# Redesigning a Minibinder for a Bacterial Acetyltransferase

Our target was the [ribosomal protein bS18]-alanine N-acetyltransferase of a Deltaproteobacteria bacterium. The site spanned a helix and neighboring strands and loops, mixing aromatic side chains with charged ones.

Target sequence: MRREDLLGVLDIERRSFAQPWSRAFFEKELATPFARLVVAVEEGRSGPAVVGYTCRWRVTDEVHVLNVAVHPERRGRGFGRLLLEGIVGEARSSRARVVYLEVRAGNVVARRLYRSLGFRELGIRRGYYGPGQDAIVMELRLGYW

Starting binder, 85 residues: EPLSKSEKDFRLRRVFHILVRRRGYFRSDRARKAIDKVLKIIDRYLNGEEFEFDEDVYEELAKALPDFESLAELIEFLYEILKGQ

The two are predicted to dock like this:
């Protein structure tokens, strides 16, 4: 990931979330041995542009997705699925047993996408994102165990 | 720049979630009890309560967990966050 890529990640983050993660957060993730920050790049007239990113942790044989985001002006073009397929493909090739994620209970679009990739809903974490902001915990088992 | 409280809390909640799931895989009471101590410490931190995370807790985890080396980076990550509060 290049320095310019981090600026694109921050732009997406600030446009996508009410409480965006700071530059310090992403720099800390880049320095964390079990963390991966991966970007999706689209070639444009002014060179490559970051259109989405993922942040995930690999701990033992588990992959834990912290965030998946697509630039607001690039949504509806399949980049969200592309990013998720990248996570799953990497997890499978590195012999991870499972992928976990959380998603806001009200994010029906994301929940549908995850289910279409084989994720199953395990339960609810009440207040996970704040008061009245519940998360759905989802799991994808990778055909191992 | 330093991480905000919400950013630190997010990372700790992620560790909590991971350890809860790993606890379910251990058959040993010793391993489960060691994990439970760490989970309580994280919970106290997140609630603004008093807690201690010292070398004794770290050593107990190292002795009790059959897969400690595979979790060592995560446990060191946890220790750094809690020690530097």
């Amino acid at each position: 990931m290049r320095r310019e890529d981090l600026l694109g990640v921050l732009d997406i983050e600030r446009r996508s979330f009410a409480q965006p993660w700071s530059r310090a957060f992403f720099e800390k993730e880049l320095a964390t041995p079990f963390a991966r920050l991966v970007v999706a790049v689209e070639e444009g007239r002014s060179g490559p542009a970051v259109v989405g990113y993922t942040c995930r942790w690999r701990v033992t044989d588990e992959v834990h997705v912290l965030n998946v985001a697509v630039h607001p002006e690039r949504r509806g073009r399949g980049f969200g699925r592309l990013l998720l397929e990248g996570i799953v493909g990497e997890a499978r090739s590195s012999r991870a047993r499972v992928v976990y994620l959380e998603v806001r209970a009200g994010n029906v679009v994301a929940r549908r996408l995850y289910r279409s990739l084989g994720f199953r809903e395990l339960g609810i974490r009440r207040g996970y994102y704040g008061p009245g902001q519940d998360a759905i915990v989802m799991e994808l088992r990778l055909g191992y165990w | 720049e330093p991480l905000s409280k919400s950013e630190k809390d997010f990372r700790l909640r992620r560790v909590f979630h991971i350890l809860v799931r790993r606890r379910g895989y251990f058959r040993s009471d010793r391993a489960r009890k060691a994990i439970d101590k760490v989970l309580k410490i994280i919970d106290r931190y997140l609630n603004g309560e008093e807690f201690e995370f010292d070398e004794d807790v770290y050593e107990e985890l190292a002795k009790a967990l059959p897969d400690f080396e595979s979790l060592a980076e995560l446990i060191e990550f946890l220790y750094e966050i809690l020690k530097g509060q």

The binder met this site mainly through its first and fourth helices. Each mutant was built on the best design so far, the incumbent, and compared with it. All structures and outcomes here were computed rather than measured, and only experiments could confirm these predictions.

## Phenylalanine in place of Leu71, glutamine in place of Leu74

We began on the binder's fourth helix, where Leu71 touched target Thr60 and Leu74 lay against target Phe34, Trp57 and Val59. The mutant scored far below the incumbent. It could not be placed reliably on the target. A polar amide may suit that hydrophobic patch poorly, though the bulkier residue 71 could share the blame.

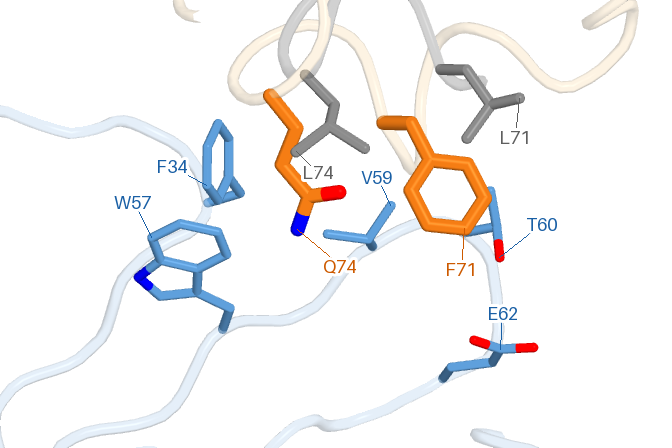
Phe71 and Gln74, overlaid on the earlier pose near target Phe34, Trp57, Val59 and Thr60, with old side chains gray, new ones orange and target residues blue. In every panel, a dashed line is a polar contact in that particular model; the description keeps to bonds found in a majority of the models.

## Phenylalanine in place of Tyr25, asparagine in place of Leu74

Binder Tyr25 packed against and hydrogen-bonded to target Arg97, while Leu74 covered the hydrophobic patch. Together, these edits were predicted to diminish binding sharply. Again no trustworthy pose emerged. A polar residue 74 was the common thread, making it the likelier cause.

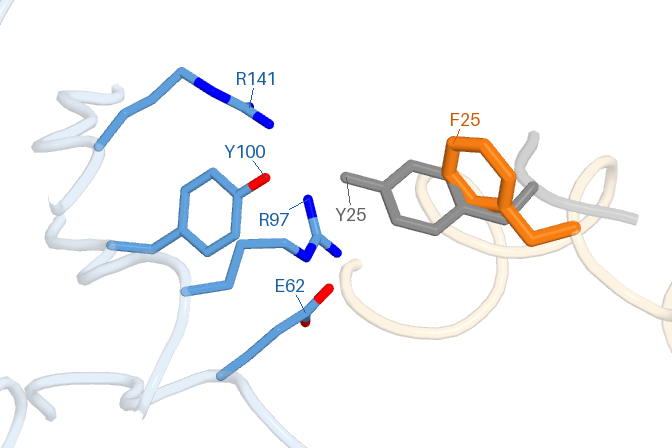
Phe25 overlaid on the earlier pose, near target Glu62 and Arg97.

## Arginine in place of Tyr25

This edit alone replaced the binder's tyrosine beside target Arg97. The mutant scored level with the incumbent. Arg25 formed salt bridges with target Asp61 and Glu62, but sat near the like-charged Arg97, and binder Arg22 lost its bridge to Glu62. Gains and losses may have cancelled.

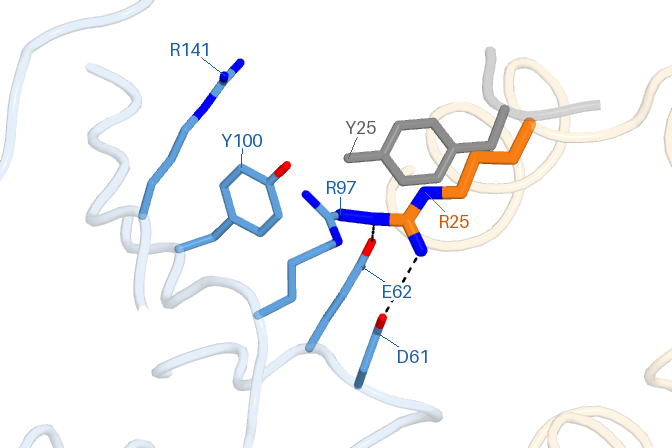
Arg25 among target Asp61, Glu62 and Arg97.

## Isoleucine in place of Leu71

Binder Leu71 rested on target Thr60. Swapping in its isomer left predicted binding about the same. Ile71 only grazed target Val59 and Thr60, and binder Tyr25 lost its hydrogen bond, suggesting neither contact was critical.

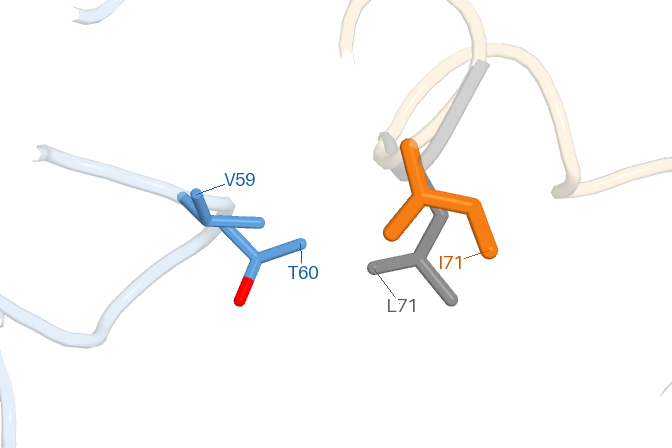
Ile71 beside target Val59 and Thr60.

## Lysine in place of Arg14, arginine in place of Tyr25

On the first helix, binder Arg14 lay against target Trp57 and Leu66 and paired with Glu102; Tyr25 contacted target Arg97. This combination was predicted to boost binding, and both edits entered the incumbent.

Lys14 kept the arginine's contacts and added a hydrogen bond to the backbone of target Val65. Arg25 again bridged to Asp61 and Glu62. Because Arg25 alone had been neutral, the gain probably depended on lysine, whose smaller charged tip may fit better here.

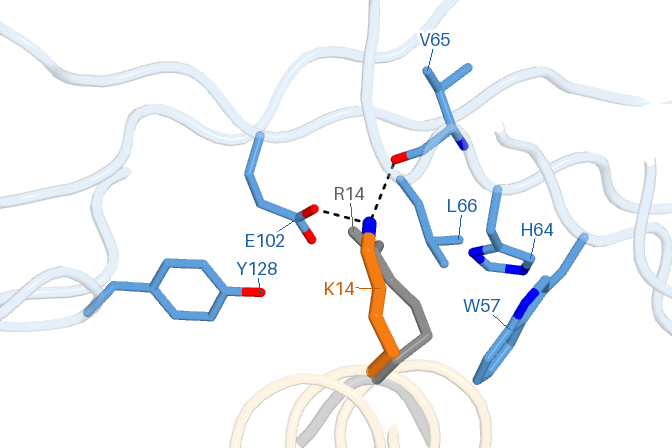
Lys14 with target Trp57, Val65, Leu66 and Glu102.

## Histidine in place of Arg11

Binder Arg11 touched target Phe25 and formed a salt bridge with Glu29. The mutant scored above the incumbent and succeeded it.

His11 retained Phe25, hydrogen-bonded to Glu29 and gained packing against target Trp57. Binder Phe77 and Glu80 also engaged target Lys28, the latter through a salt bridge. A more compact side chain may have settled better between the aromatic rings.

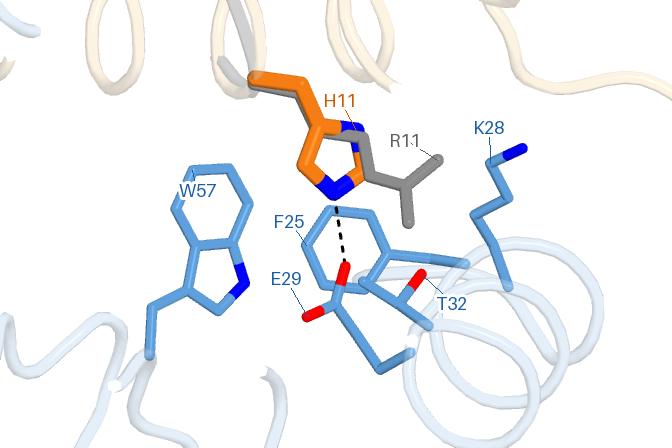
His11 near target Phe25, Glu29 and Trp57.

## Aspartate in place of Glu1, lysine in place of Pro2

The binder's first two residues only brushed target Ala24. Predicted binding hardly moved. Their replacements stayed equally peripheral, which probably explains why.

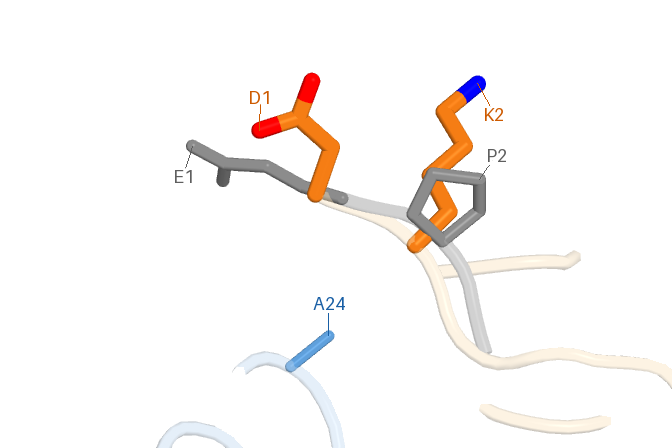
Asp1 and Lys2 near target Ala24.

## Threonine in place of Ser4, leucine in place of His11

Binder Ser4 had no lasting target contact, whereas His11 touched target Phe25, Trp57 and Glu29. The result was a tie with the incumbent. Thr4 stayed clear of the target, and Leu11 kept both aromatic contacts without the hydrogen bond, hinting that packing mattered more there.

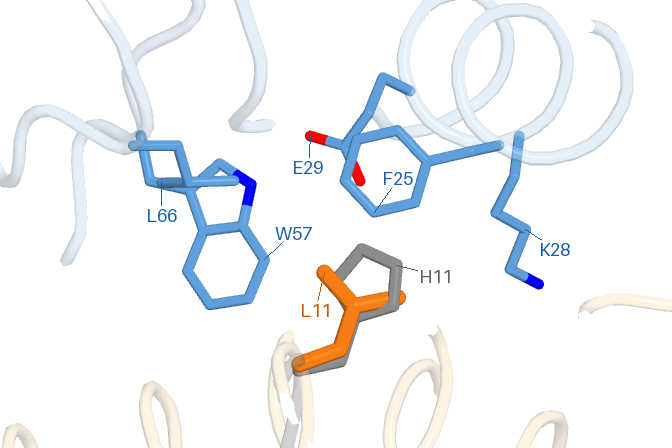
Leu11 near target Phe25, Glu29 and Trp57.

## Threonine in place of Ser4, leucine in place of Glu73

Here the edit at the free-standing Ser4 accompanied one at binder Glu73, which lay against target Pro33 and Phe34. The pair scored about even with the incumbent. Thr4 made no steady contact, and Leu73 touched the same loop residues, apparently gaining nothing from its hydrophobicity.

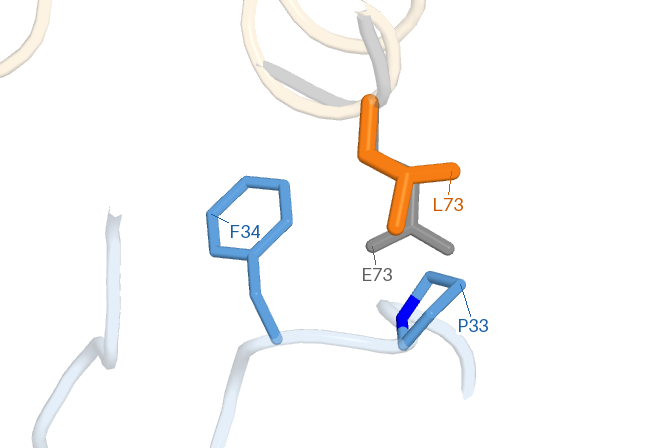
Leu73 beside target Pro33 and Phe34.

## Arginine in place of Leu3, glutamate in place of Arg21

Binder Leu3 nestled against target Ala24, Phe25 and Lys28. Binder Arg21 lay on target Tyr100, close to the like-charged Arg125. These edits were predicted to diminish binding.

Glu21 gained a salt bridge with Arg125 but left Tyr100, while Arg3 abandoned the leucine's partners and merely skimmed target Gln19. Binder Glu80 also lost its bridge to Lys28. Lost packing may have outweighed the new charge pair, though neither edit was tested alone.

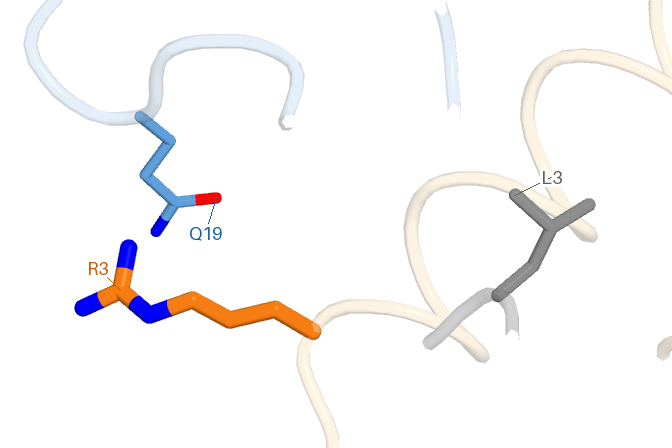
Arg3 near target Gln19, with the old binder overlaid on the new pose.

## Histidine in place of Phe77

Binder Phe77 contacted target Lys28, Thr32, Phe34 and Trp57. With histidine there, the design scored below the incumbent. His77 lost Thr32 while keeping the others. Its smaller, more polar ring probably filled this largely hydrophobic spot less well.

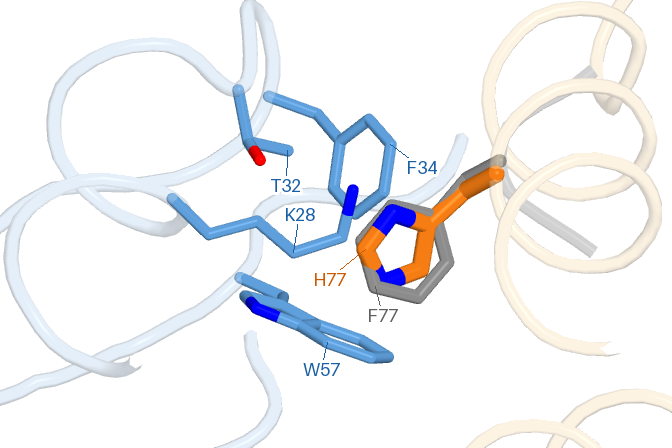
His77 with target Lys28, Thr32, Phe34 and Trp57.

## Leucine in place of Glu73

This time binder Glu73, against target Pro33 and Phe34, changed alone. No clear shift in binding was predicted. Leu73 kept both contacts, so the charge seemed dispensable.

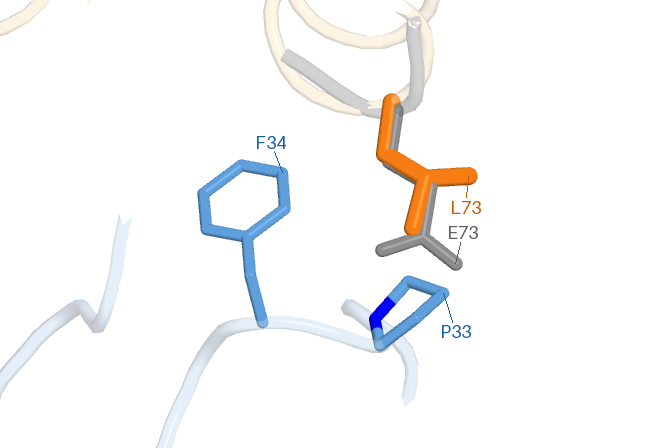
The lone Leu73 edit beside target Pro33 and Phe34.

## Glutamine in place of Arg13, glycine in place of Ser70

Binder Arg13 leaned on target Tyr128, and Ser70 scarcely reached target Thr60. The mutant matched the incumbent. Gln13 still met Tyr128 and Gly70 remained marginal, so little of substance seemed to change.

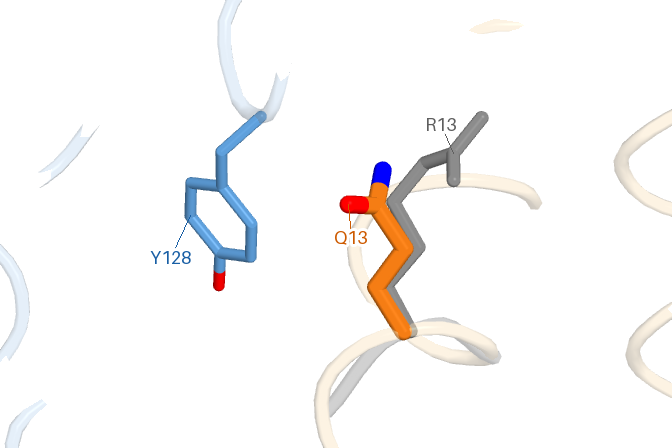
Gln13 against target Tyr128.

## Leucine in place of His11

Binder His11, packed on target Phe25 and Trp57 and hydrogen-bonded to Glu29, was now the only residue changed. Predicted binding held steady. Leu11 kept only the packing, strengthening the inference that histidine's advantage over arginine came from fit rather than that hydrogen bond.

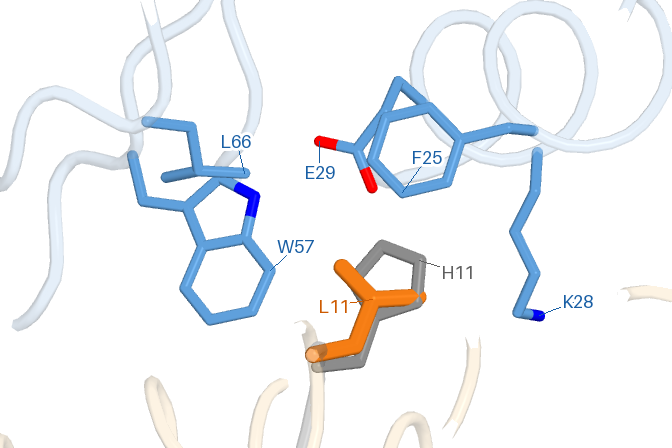
The lone Leu11 edit near target Phe25, Glu29 and Trp57.

## Methionine in place of Glu7, phenylalanine in place of Leu74

Binder Glu7 hydrogen-bonded to the side chain and backbone of target Ser22 and touched Phe25; Leu74 sat on target Phe34, Trp57 and Val59. A large drop in binding was predicted.

Met7 packed on Trp21 and Phe25 but lost both hydrogen bonds. Phe74 kept the leucine's partners, while binder Glu73 slipped off Phe34. The missing polar anchor, crowding by the larger ring, or both could have been responsible.

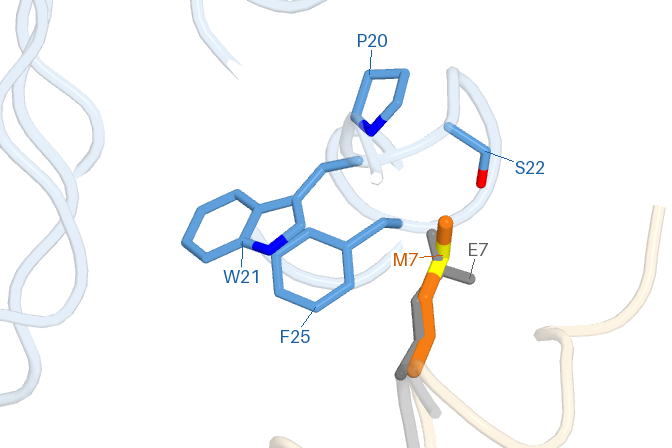
Met7 near target Trp21, Ser22 and Phe25.

## Aspartate in place of Glu7, leucine in place of His11

Binder Glu7 held target Ser22, and His11 contacted target Phe25, Trp57 and Glu29. This mutant scored neither above nor below the incumbent. Leu11 packed as before. Asp7 lost the backbone hydrogen bond but kept one to Ser22, along with the Phe25 contact, which apparently sufficed.

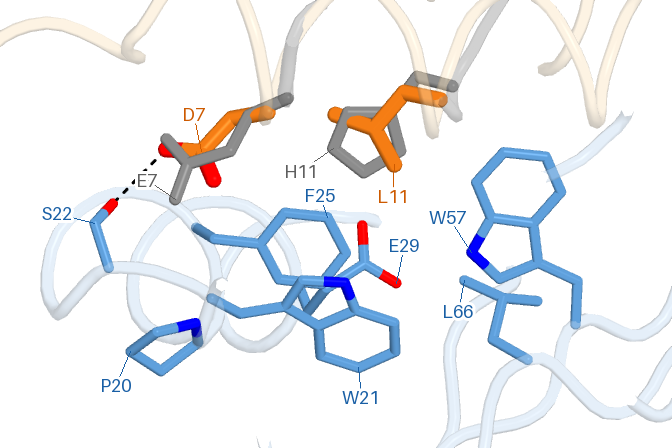
Asp7 and Leu11 near target Ser22, Phe25 and Trp57.

## Tryptophan in place of Lys14

Binder Lys14 packed on target Trp57 and Leu66, with polar links to Val65 and Glu102. The edit made little predicted difference. Trp14 gave up those links but spread across Trp57, His64, Val65, Leu66 and Glu102. Broader packing may have compensated, so a positive charge did not appear essential.

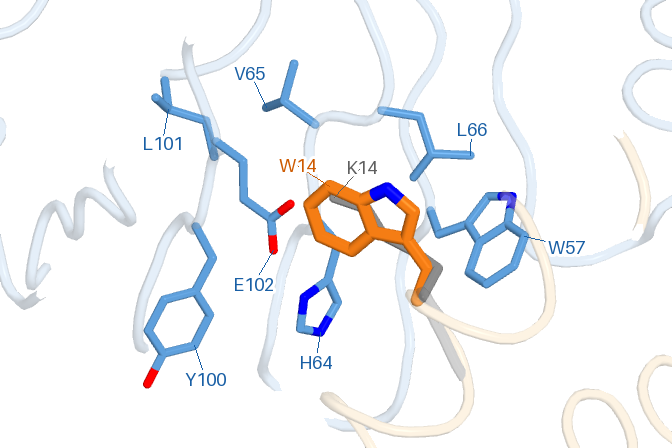
Trp14 against target Trp57, His64, Val65, Leu66 and Glu102.

## Histidine in place of Arg22, methionine in place of Glu73

Binder Arg22 touched target Thr60, and Glu73 touched target Pro33 and Phe34. The mutant scored on a par with the incumbent. His22 hydrogen-bonded to Thr60 and met Glu62, Met73 kept the loop contacts, and binder Phe68 and Ser70 engaged Thr60. The contacts did not explain why these additions brought no gain.

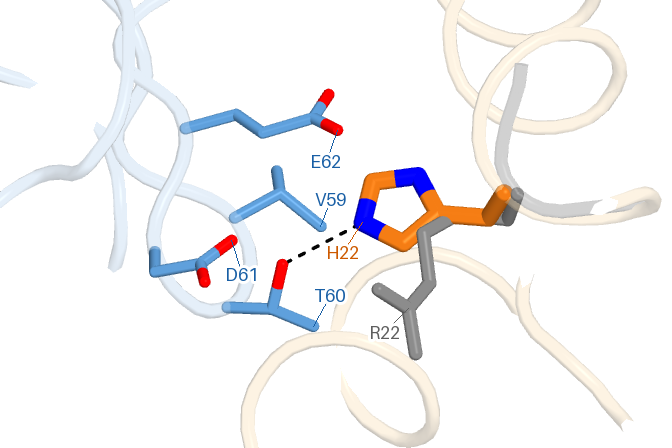
His22 near target Thr60 and Glu62.

## The resulting design

The best design carried histidine in place of Arg11, lysine in place of Arg14 and arginine in place of Tyr25. It scored far above the starting binder, with a confidently modelled interface.

Final sequence: EPLSKSEKDFHLRKVFHILVRRRGRFRSDRARKAIDKVLKIIDRYLNGEEFEFDEDVYEELAKALPDFESLAELIEFLYEILKGQ

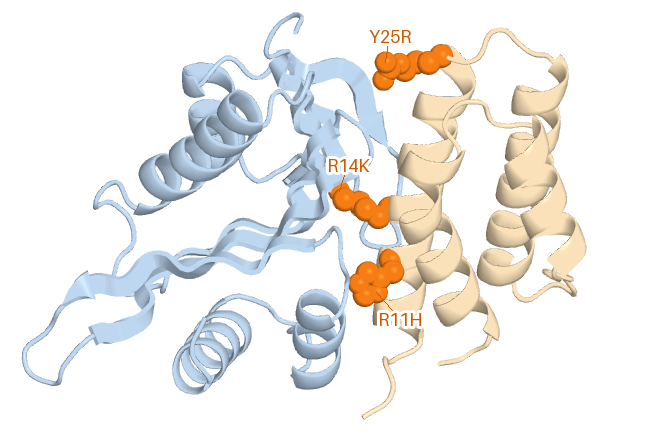
The final complex, with the target pale blue, the binder pale orange and the changed side chains as orange spheres.

## What this target wants

The predictions favored a hydrophobic core around target Phe25, Phe34 and Trp57. Binder Phe10, Val15 and Ile18 contributed to it but were never varied. Position 77 preferred phenylalanine to histidine. Leucine was the safest choice at 74, since every replacement, polar or aromatic, fared far worse, although always alongside another edit.

On the first helix, the models favored histidine or leucine over arginine at binder position 11, packed against target Phe25 and Trp57. Position 14 accepted either lysine, reaching target Val65 and Glu102, or a broadly packing tryptophan. An acidic residue at 7, hydrogen-bonded to target Ser22, looked worth keeping, as did Leu3 and Arg21, though that evidence came from paired edits.

Binder positions 1, 2, 4, 13, 22, 70 and 73 tolerated the substitutions tried, and arginine at 25 was neutral alone. Above all, the predictions argued against putting polar groups into the hydrophobic core or trading established packing for a new salt bridge.